# Fitting a minibinder to a tRNA methyltransferase

An arginine stands out from a helix at the edge of this binding site, offering a positive charge, hydrogen-bond donors and a long stem to pack against. It belongs to the target, tRNA (guanosine(18)-2'-O)-methyltransferase from Candidatus Dojkabacteria. All structures and binding changes described here are computed predictions, not experimental observations.

Target sequence: MSQRKVIVILEDIRSALNVGAMFRTADGAGVTELVLAGITPYPPHNRIPKTALGAVEHVSWKHYRDKREALDYVTQDQGLPLIAVETGDNAIYHTEYEYPEEVALIFGNEIGGVSDEALHRAQARVMIPMLGFKESLNVATSFGIIVYEIARQHAAYHSGKA

Starting binder, 70 residues: MTFEEVIEEGKSFARDDFAFYKYIGEKDYPALVNTAVYDARQEYPLYVTDDNIEEVRKAVTAKVNELVAQ

Structure prediction before any mutation:
Amino acid sequence: MSQRKVIVILEDIRSALNVGAMFRTADGAGVTELVLAGITPYPPHNRIPKTALGAVEHVSWKHYRDKREALDYVTQDQGLPLIAVETGDNAIYHTEYEYPEEVALIFGNEIGGVSDEALHRAQARVMIPMLGFKESLNVATSFGIIVYEIARQHAAYHSGKA
Amino acid sequence: MTFEEVIEEGKSFARDDFAFYKYIGEKDYPALVNTAVYDARQEYPLYVTDDNIEEVRKAVTAKVNELVAQ
């Protein structure tokens, strides 16, 4: 039996409203665990419930103030391949990358993106193509697009069919 | 909604972030201000504009300085 495992690092996310939105989306997409790294707000920050709408109690999460410890947790303790969600010339479109059944993702700061250390440790970089005037999406929006693409590839909403 | 109400929302975001910063021992208050202003723009995009965002930042900064001094 195949079991999917999707762990997502939220690296230096500034906005607690974005974190709460990502908790809600993680619950919906069947994300295994959120790793809240660096300055990323974590419960009990009181703005998280405004957008999480109860999802915090249903999504496993950990906090590491030292961002290197978060990277070590997913790549060493959990033994997962790490994929960075970040634009760049060498980034693969999110629908063209084949996500393993057990995988870690990292999303970065709303302004500065994913740290250089995380990019160096990542096995691949994926991006959402920007087809209009804007050059980027809100991180919580990007999160939803990526984790639901992973769920689609994993056939997660077809699990349990004979 | 008035601009003064938007200012009060920005200050409220900053107060909540300040309480969390105090809880975790974080002291990067310029980053706190930037986050509160970012959230105000994101939540009230019709009322926080390129023309007034620095006034919002100034008011939020003053609020954070007040909280730090307490």

The binder's first helix lies along the target's loop from Pro41 to Asn46 and meets that arginine, Arg47. Its second helix faces the target's Arg14, Ser15, Leu17 and Glu110. Each mutant is built on the running best, initially the starting design.

## 1. Asp16Leu

The binder's Asp16, in the first helix, forms a salt bridge with the target's Arg47 and a hydrogen bond with Asn46. Relative to the running best, Asp16Leu is predicted to make the interaction much weaker. Leucine still leans on Arg47 but makes neither polar link, and the binder's Ser12 loses its hydrogen bond to that arginine. The binder's Asp17 and Asp39 pick up salt bridges to it, apparently without compensating.

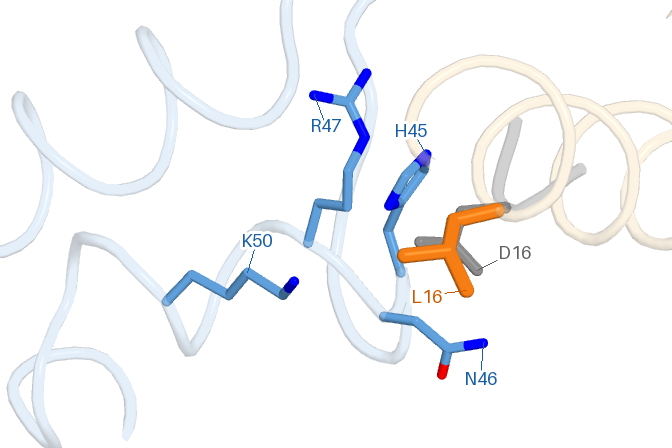
Asp16Leu near the target's Asn46 and Arg47, with the old side chain gray, the new one orange and target residues blue. Each close-up shows one of several predicted models, with close polar atoms joined by dashes; the description keeps to bonds found in a majority of the models.

## 2. Asp39Met

In the second helix, the binder's Asp39 hydrogen-bonds to the target's Ser15 and rests against Leu17. The modelled interface with Asp39Met is worse than that of the running best. Methionine touches both residues, but the added hydrophobic contact probably cannot replace the hydrogen bond.

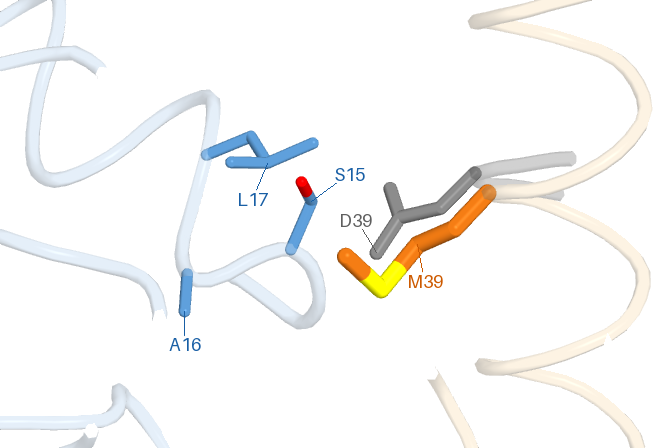
Asp39Met beside the target's Ser15 and Leu17.

## 3. Phe13Leu/Thr35Leu

The binder's Phe13 lies against the target's Arg47, and its Thr35 against Arg14. With both changed to leucine, predicted binding comes out weaker. Each keeps its partner, and Leu35 also reaches the target's Ser15, so the contacts do not explain the loss.

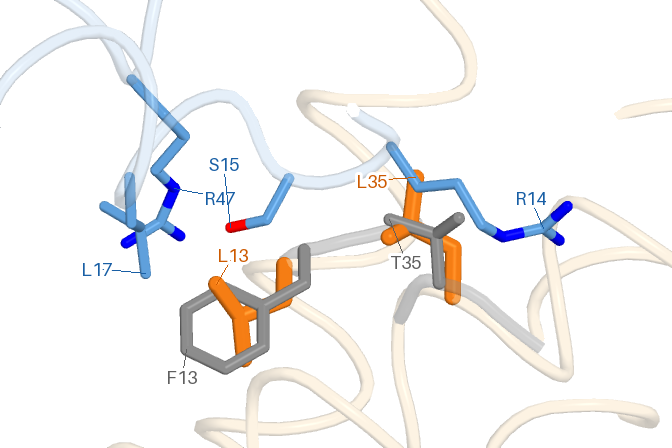
Phe13Leu/Thr35Leu with the target's Arg14, Ser15, Leu17 and Arg47.

## 4. Asp17His

The binder's Asp17 hydrogen-bonds to the target's His45. In the Asp17His mutant, predicted recognition of the target is far poorer. The model finds no reliable placement for it, leaving no contacts to interpret.

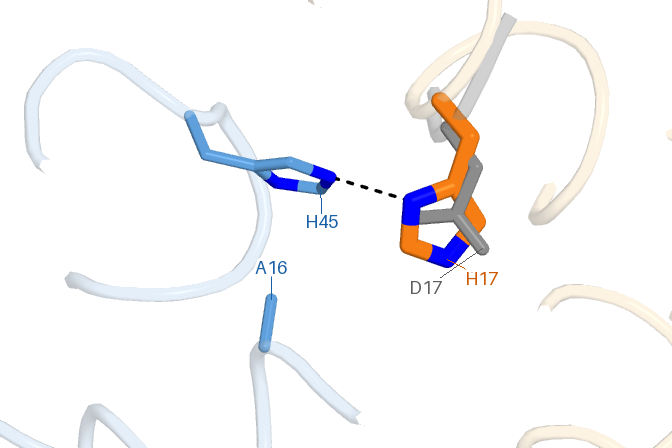
Asp17His with the target's Ala16 and His45.

## 5. Tyr23Val/Tyr38Trp

The binder's Tyr23 covers the target's Pro44, while its Tyr38 nestles against Ser15 and Glu110 and hydrogen-bonds to Asn138. Together, the edits are predicted to weaken the interaction. Neither new side chain holds a consistent contact, although the binder's Ile24 gains a backbone hydrogen bond to the target's Arg65. Valine may be too short and tryptophan too bulky, but their effects cannot be separated.

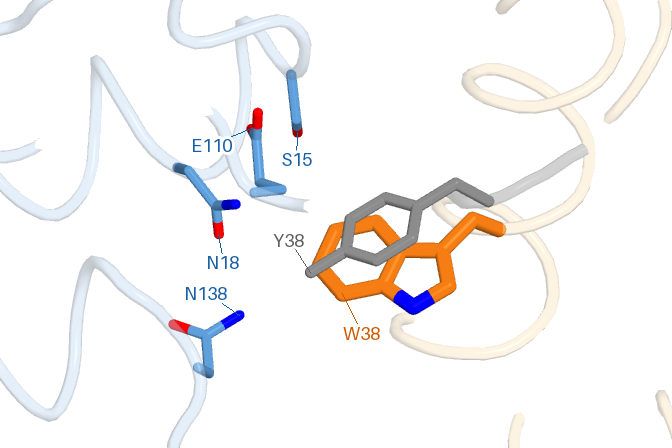
Tyr38Trp near the target's Ser15, Glu110 and Asn138.

## 6. Ala31Glu/Glu43Val

In the second helix, the binder's Ala31 only grazes the target's Arg14, and its Glu43 rests on Leu17. The modelled interface of this double mutant is about as good as that of the running best. Glu31 forms a salt bridge with Arg14, while Val43 nearly loses Leu17. A gain and a loss may cancel, or both may matter little.

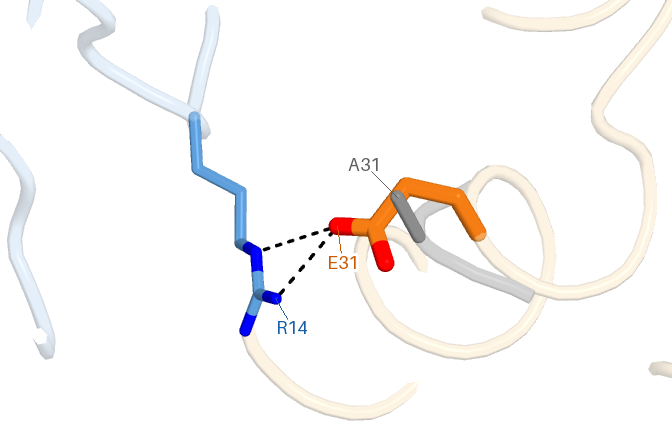
Ala31Glu facing the target's Arg14.

## 7. Asp16Gln

This edit puts a neutral amide in place of the binder aspartate that links the target's Asn46 and Arg47. With Asp16Gln, computed binding comes out much weaker. Glutamine keeps only packing against Arg47, and the binder's Ser12 again loses its hydrogen bond. Polarity alone seems insufficient: aspartate's charge and short reach probably both count.

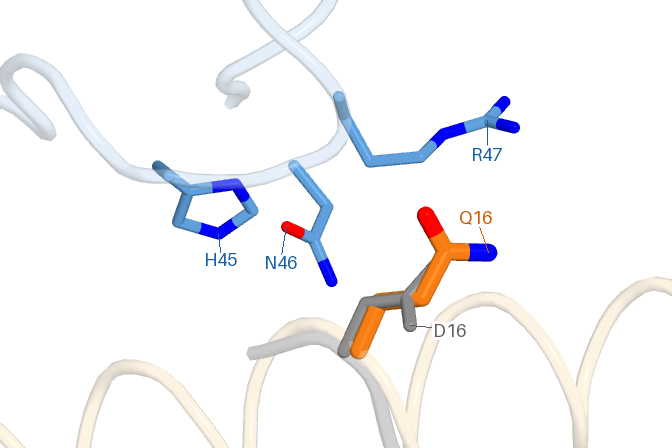
Asp16Gln beside the target's Asn46 and Arg47.

## 8. Ala31Tyr

The binder's small Ala31, which hardly reaches the target's Arg14, now becomes aromatic. Predicted recognition improves, and Ala31Tyr becomes the running best. The tyrosine lies against the target's Arg14 and Ile39, and the binder's Tyr38 now meets Arg14 too. Flat rings pair well with arginine, and this one probably covers surface that alanine left open.

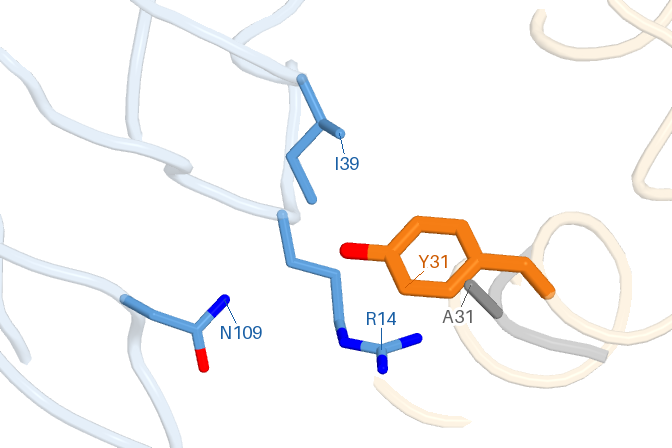
Ala31Tyr with the target's Arg14, Ile39 and Asn109.

## 9. Phe13Leu

In the running best, the binder's Phe13 touches the target's Leu17 and Arg47. Phe13Leu alone is predicted to make the interaction neither stronger nor weaker, and is not kept. Leucine gives up Leu17 but retains Arg47, so the ring seems dispensable. This casts suspicion on Thr35Leu in mutant 3, although that mutant lacked the binder's Tyr31.

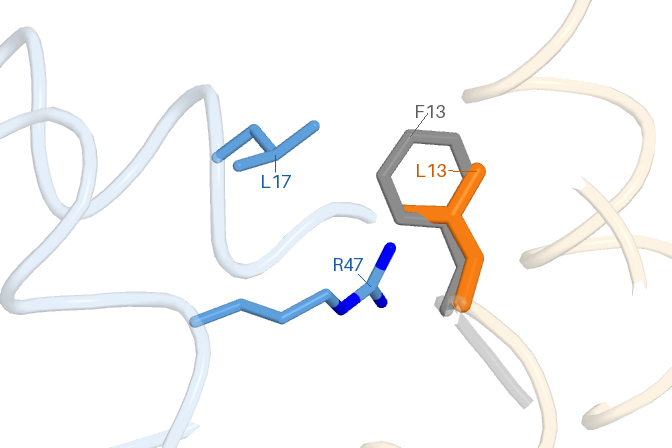
Phe13Leu near the target's Leu17 and Arg47.

## 10. Thr35Trp

The binder's Thr35 now hydrogen-bonds to the target's Arg14 as well as touching it. The modelled interface with Thr35Trp is far worse. Tryptophan reaches the target's Arg14, Glu110 and Ile111, but the hydrogen bond disappears and the binder's Tyr38 loses Arg14. The large ring probably crowds a spot better suited to a small residue.

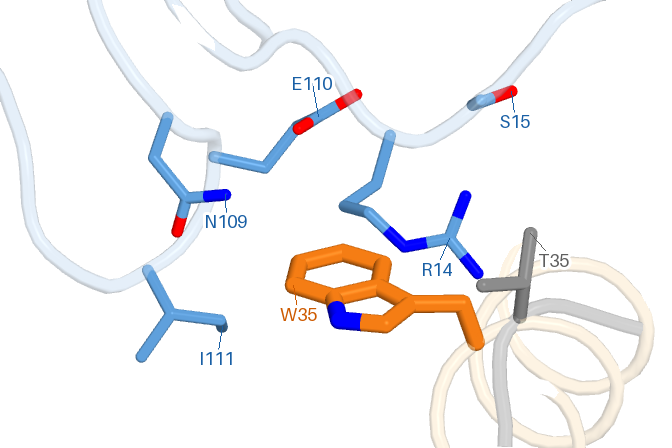
Thr35Trp among the target's Arg14, Glu110 and Ile111.

## 11. Asp16Tyr/Tyr23Phe

The binder's Asp16 pairs with the target's Arg47, and its Tyr23 sits on Pro44. With these edits, predicted binding comes out much weaker. Phe23 keeps the proline contact and Tyr16 touches Asn46 and Arg47, while the binder's Tyr31 gains a hydrogen bond to the target's Arg14. The missing salt bridge is the likeliest cause, given mutants 1 and 7, though Tyr23Phe may contribute.

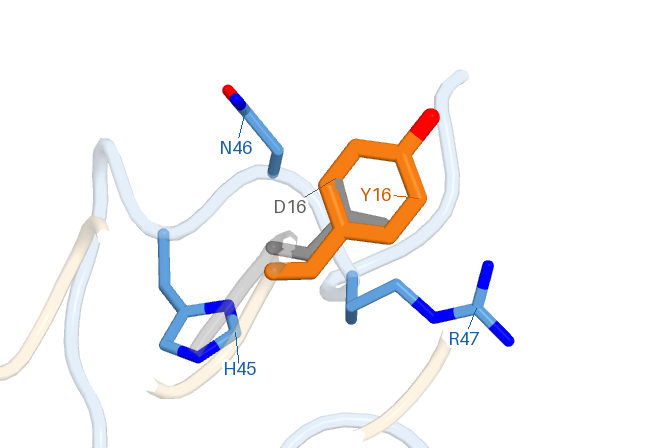
Asp16Tyr beside the target's Asn46 and Arg47.

## 12. Asp17Ala

Here the binder's Asp17, hydrogen-bonded to the target's His45, is trimmed to alanine. Predicted recognition is about equal to that of the running best, which stays. Alanine scarcely reaches His45, while the binder's Asp16 regains a hydrogen bond to the target's Asn46 that the running best lacks. Either that compensates, or the His45 bond contributes little.

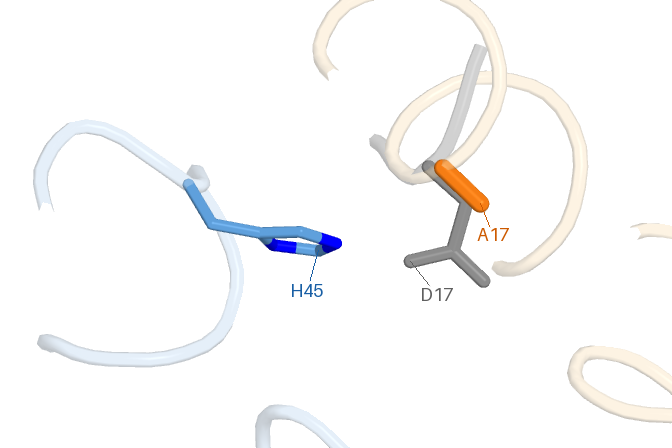
Asp17Ala facing the target's His45.

## 13. Phe13Leu/Asp17His

The binder's Phe13 contacts the target's Leu17 and Arg47, and its Asp17 bonds to His45. Relative to the running best, the paired edits are predicted to weaken the interaction. Leu13 keeps only Arg47, yet His17 both touches and hydrogen-bonds to His45, and the binder's Glu9 gains a salt bridge to Arg47. Since Phe13Leu alone was neutral, histidine is the likelier culprit, though the contacts do not show why.

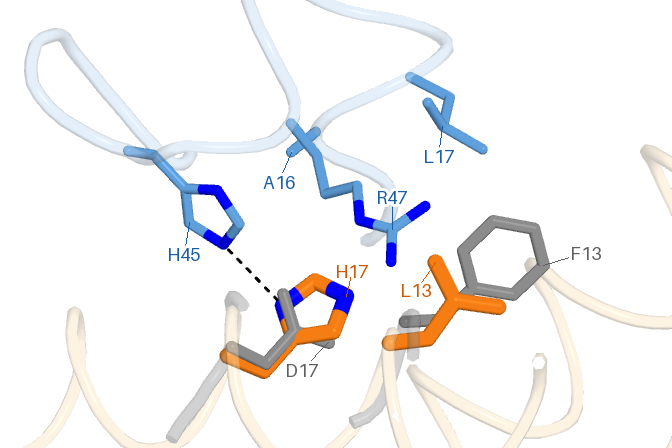
Phe13Leu/Asp17His with the target's Leu17, His45 and Arg47.

## 14. Asp17Glu/Ile24Ala

Along the first helix, the binder's Asp17 bonds to the target's His45 and its Ile24 leans on Tyr42. The modelled interface with Asp17Glu/Ile24Ala is far better, and both edits join Ala31Tyr in the running best. Glu17 keeps the hydrogen bond and adds packing against His45, Ala24 still touches Tyr42, and the binder's Asp16 bonds to the target's Asn46 again. The longer acid may reach more comfortably, or the smaller alanine may let the helix settle; neither edit is tested alone.

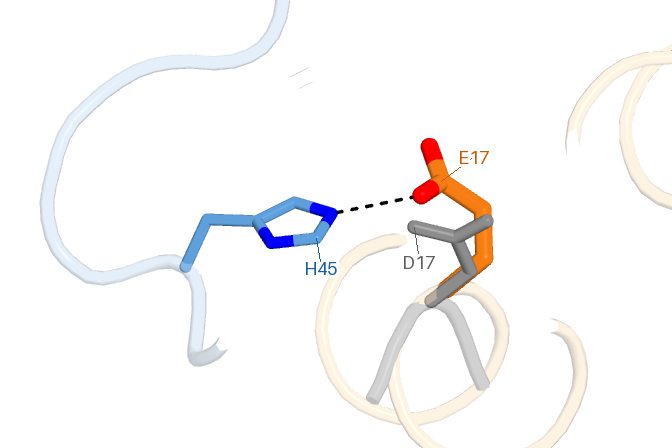
Asp17Glu facing the target's His45.

## 15. Tyr38Ser/Glu43Tyr

The binder's Tyr38 now spans the target's Arg14, Ser15, Glu110 and Ile111, while its Glu43 touches Leu17. With these edits, computed binding comes out much weaker. Tyr43 keeps the Leu17 contact, but Ser38 merely brushes Arg14, and the binder's Tyr31 loses a hydrogen bond to the target's Asn109. Removing the broad ring at position 38 is the more plausible cause, though not an isolated one.

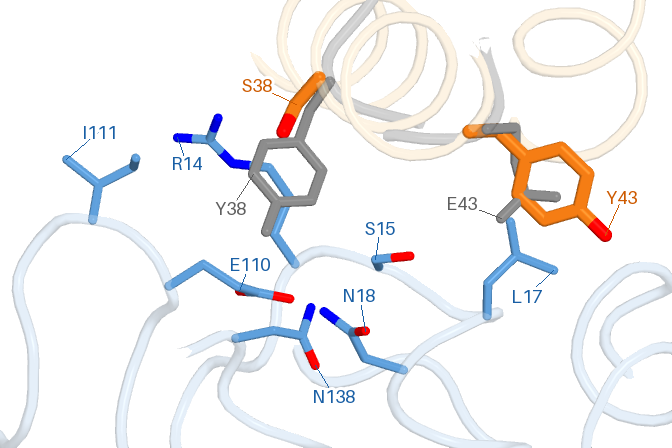
Tyr38Ser/Glu43Tyr near the target's Arg14, Leu17, Glu110 and Ile111.

## 16. Gln42Thr

The binder's Gln42 initially hydrogen-bonded to the target's Asn18 and Asn138, but now only skims Asn138. In the Gln42Thr mutant, predicted recognition is about unchanged, and the edit is not kept. Threonine makes no lasting contact, but there was apparently little left to lose.

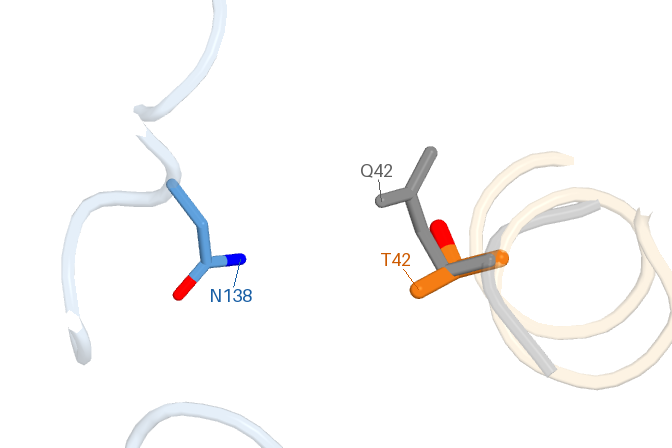
Gln42Thr near the target's Asn138.

## What the target wants

The best design overall is mutant 14, carrying Asp17Glu/Ile24Ala/Ala31Tyr. Its interface is modelled with confidence, and it is predicted to bind far better than the starting design.

Final binder: MTFEEVIEEGKSFARDEFAFYKYAGEKDYPYLVNTAVYDARQEYPLYVTDDNIEEVRKAVTAKVNELVAQ

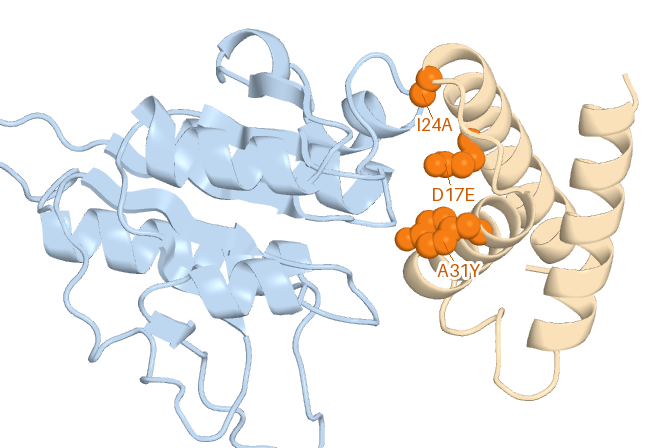
The final complex, with the target pale blue, the binder pale orange and side chains that differ from the start as orange spheres.

On the binder's first helix, the predictions favor Asp16 against the target's Asn46 and Arg47, supported by the binder's Ser12. They favor Glu17 at the target's His45 and Ala24 at Tyr42 as a pair. The binder's Phe20 and Tyr23 cover the same proline-rich loop and its Glu26 pairs with the target's Arg65, though Phe20 and Glu26 remain untested.

On the second helix, they favor surrounding the target's Arg14 with an aromatic Tyr31, a small polar Thr35 and, on evidence from paired edits, Tyr38. The binder's Asp39 supplies a hydrogen bond to the target's Ser15.

Binder position 13 tolerates leucine, and position 42 threonine. The changes to avoid, by these predictions, are an uncharged residue at 16, histidine at 17, bulk at 35, methionine at 39 and probably loss of the tyrosine at 38.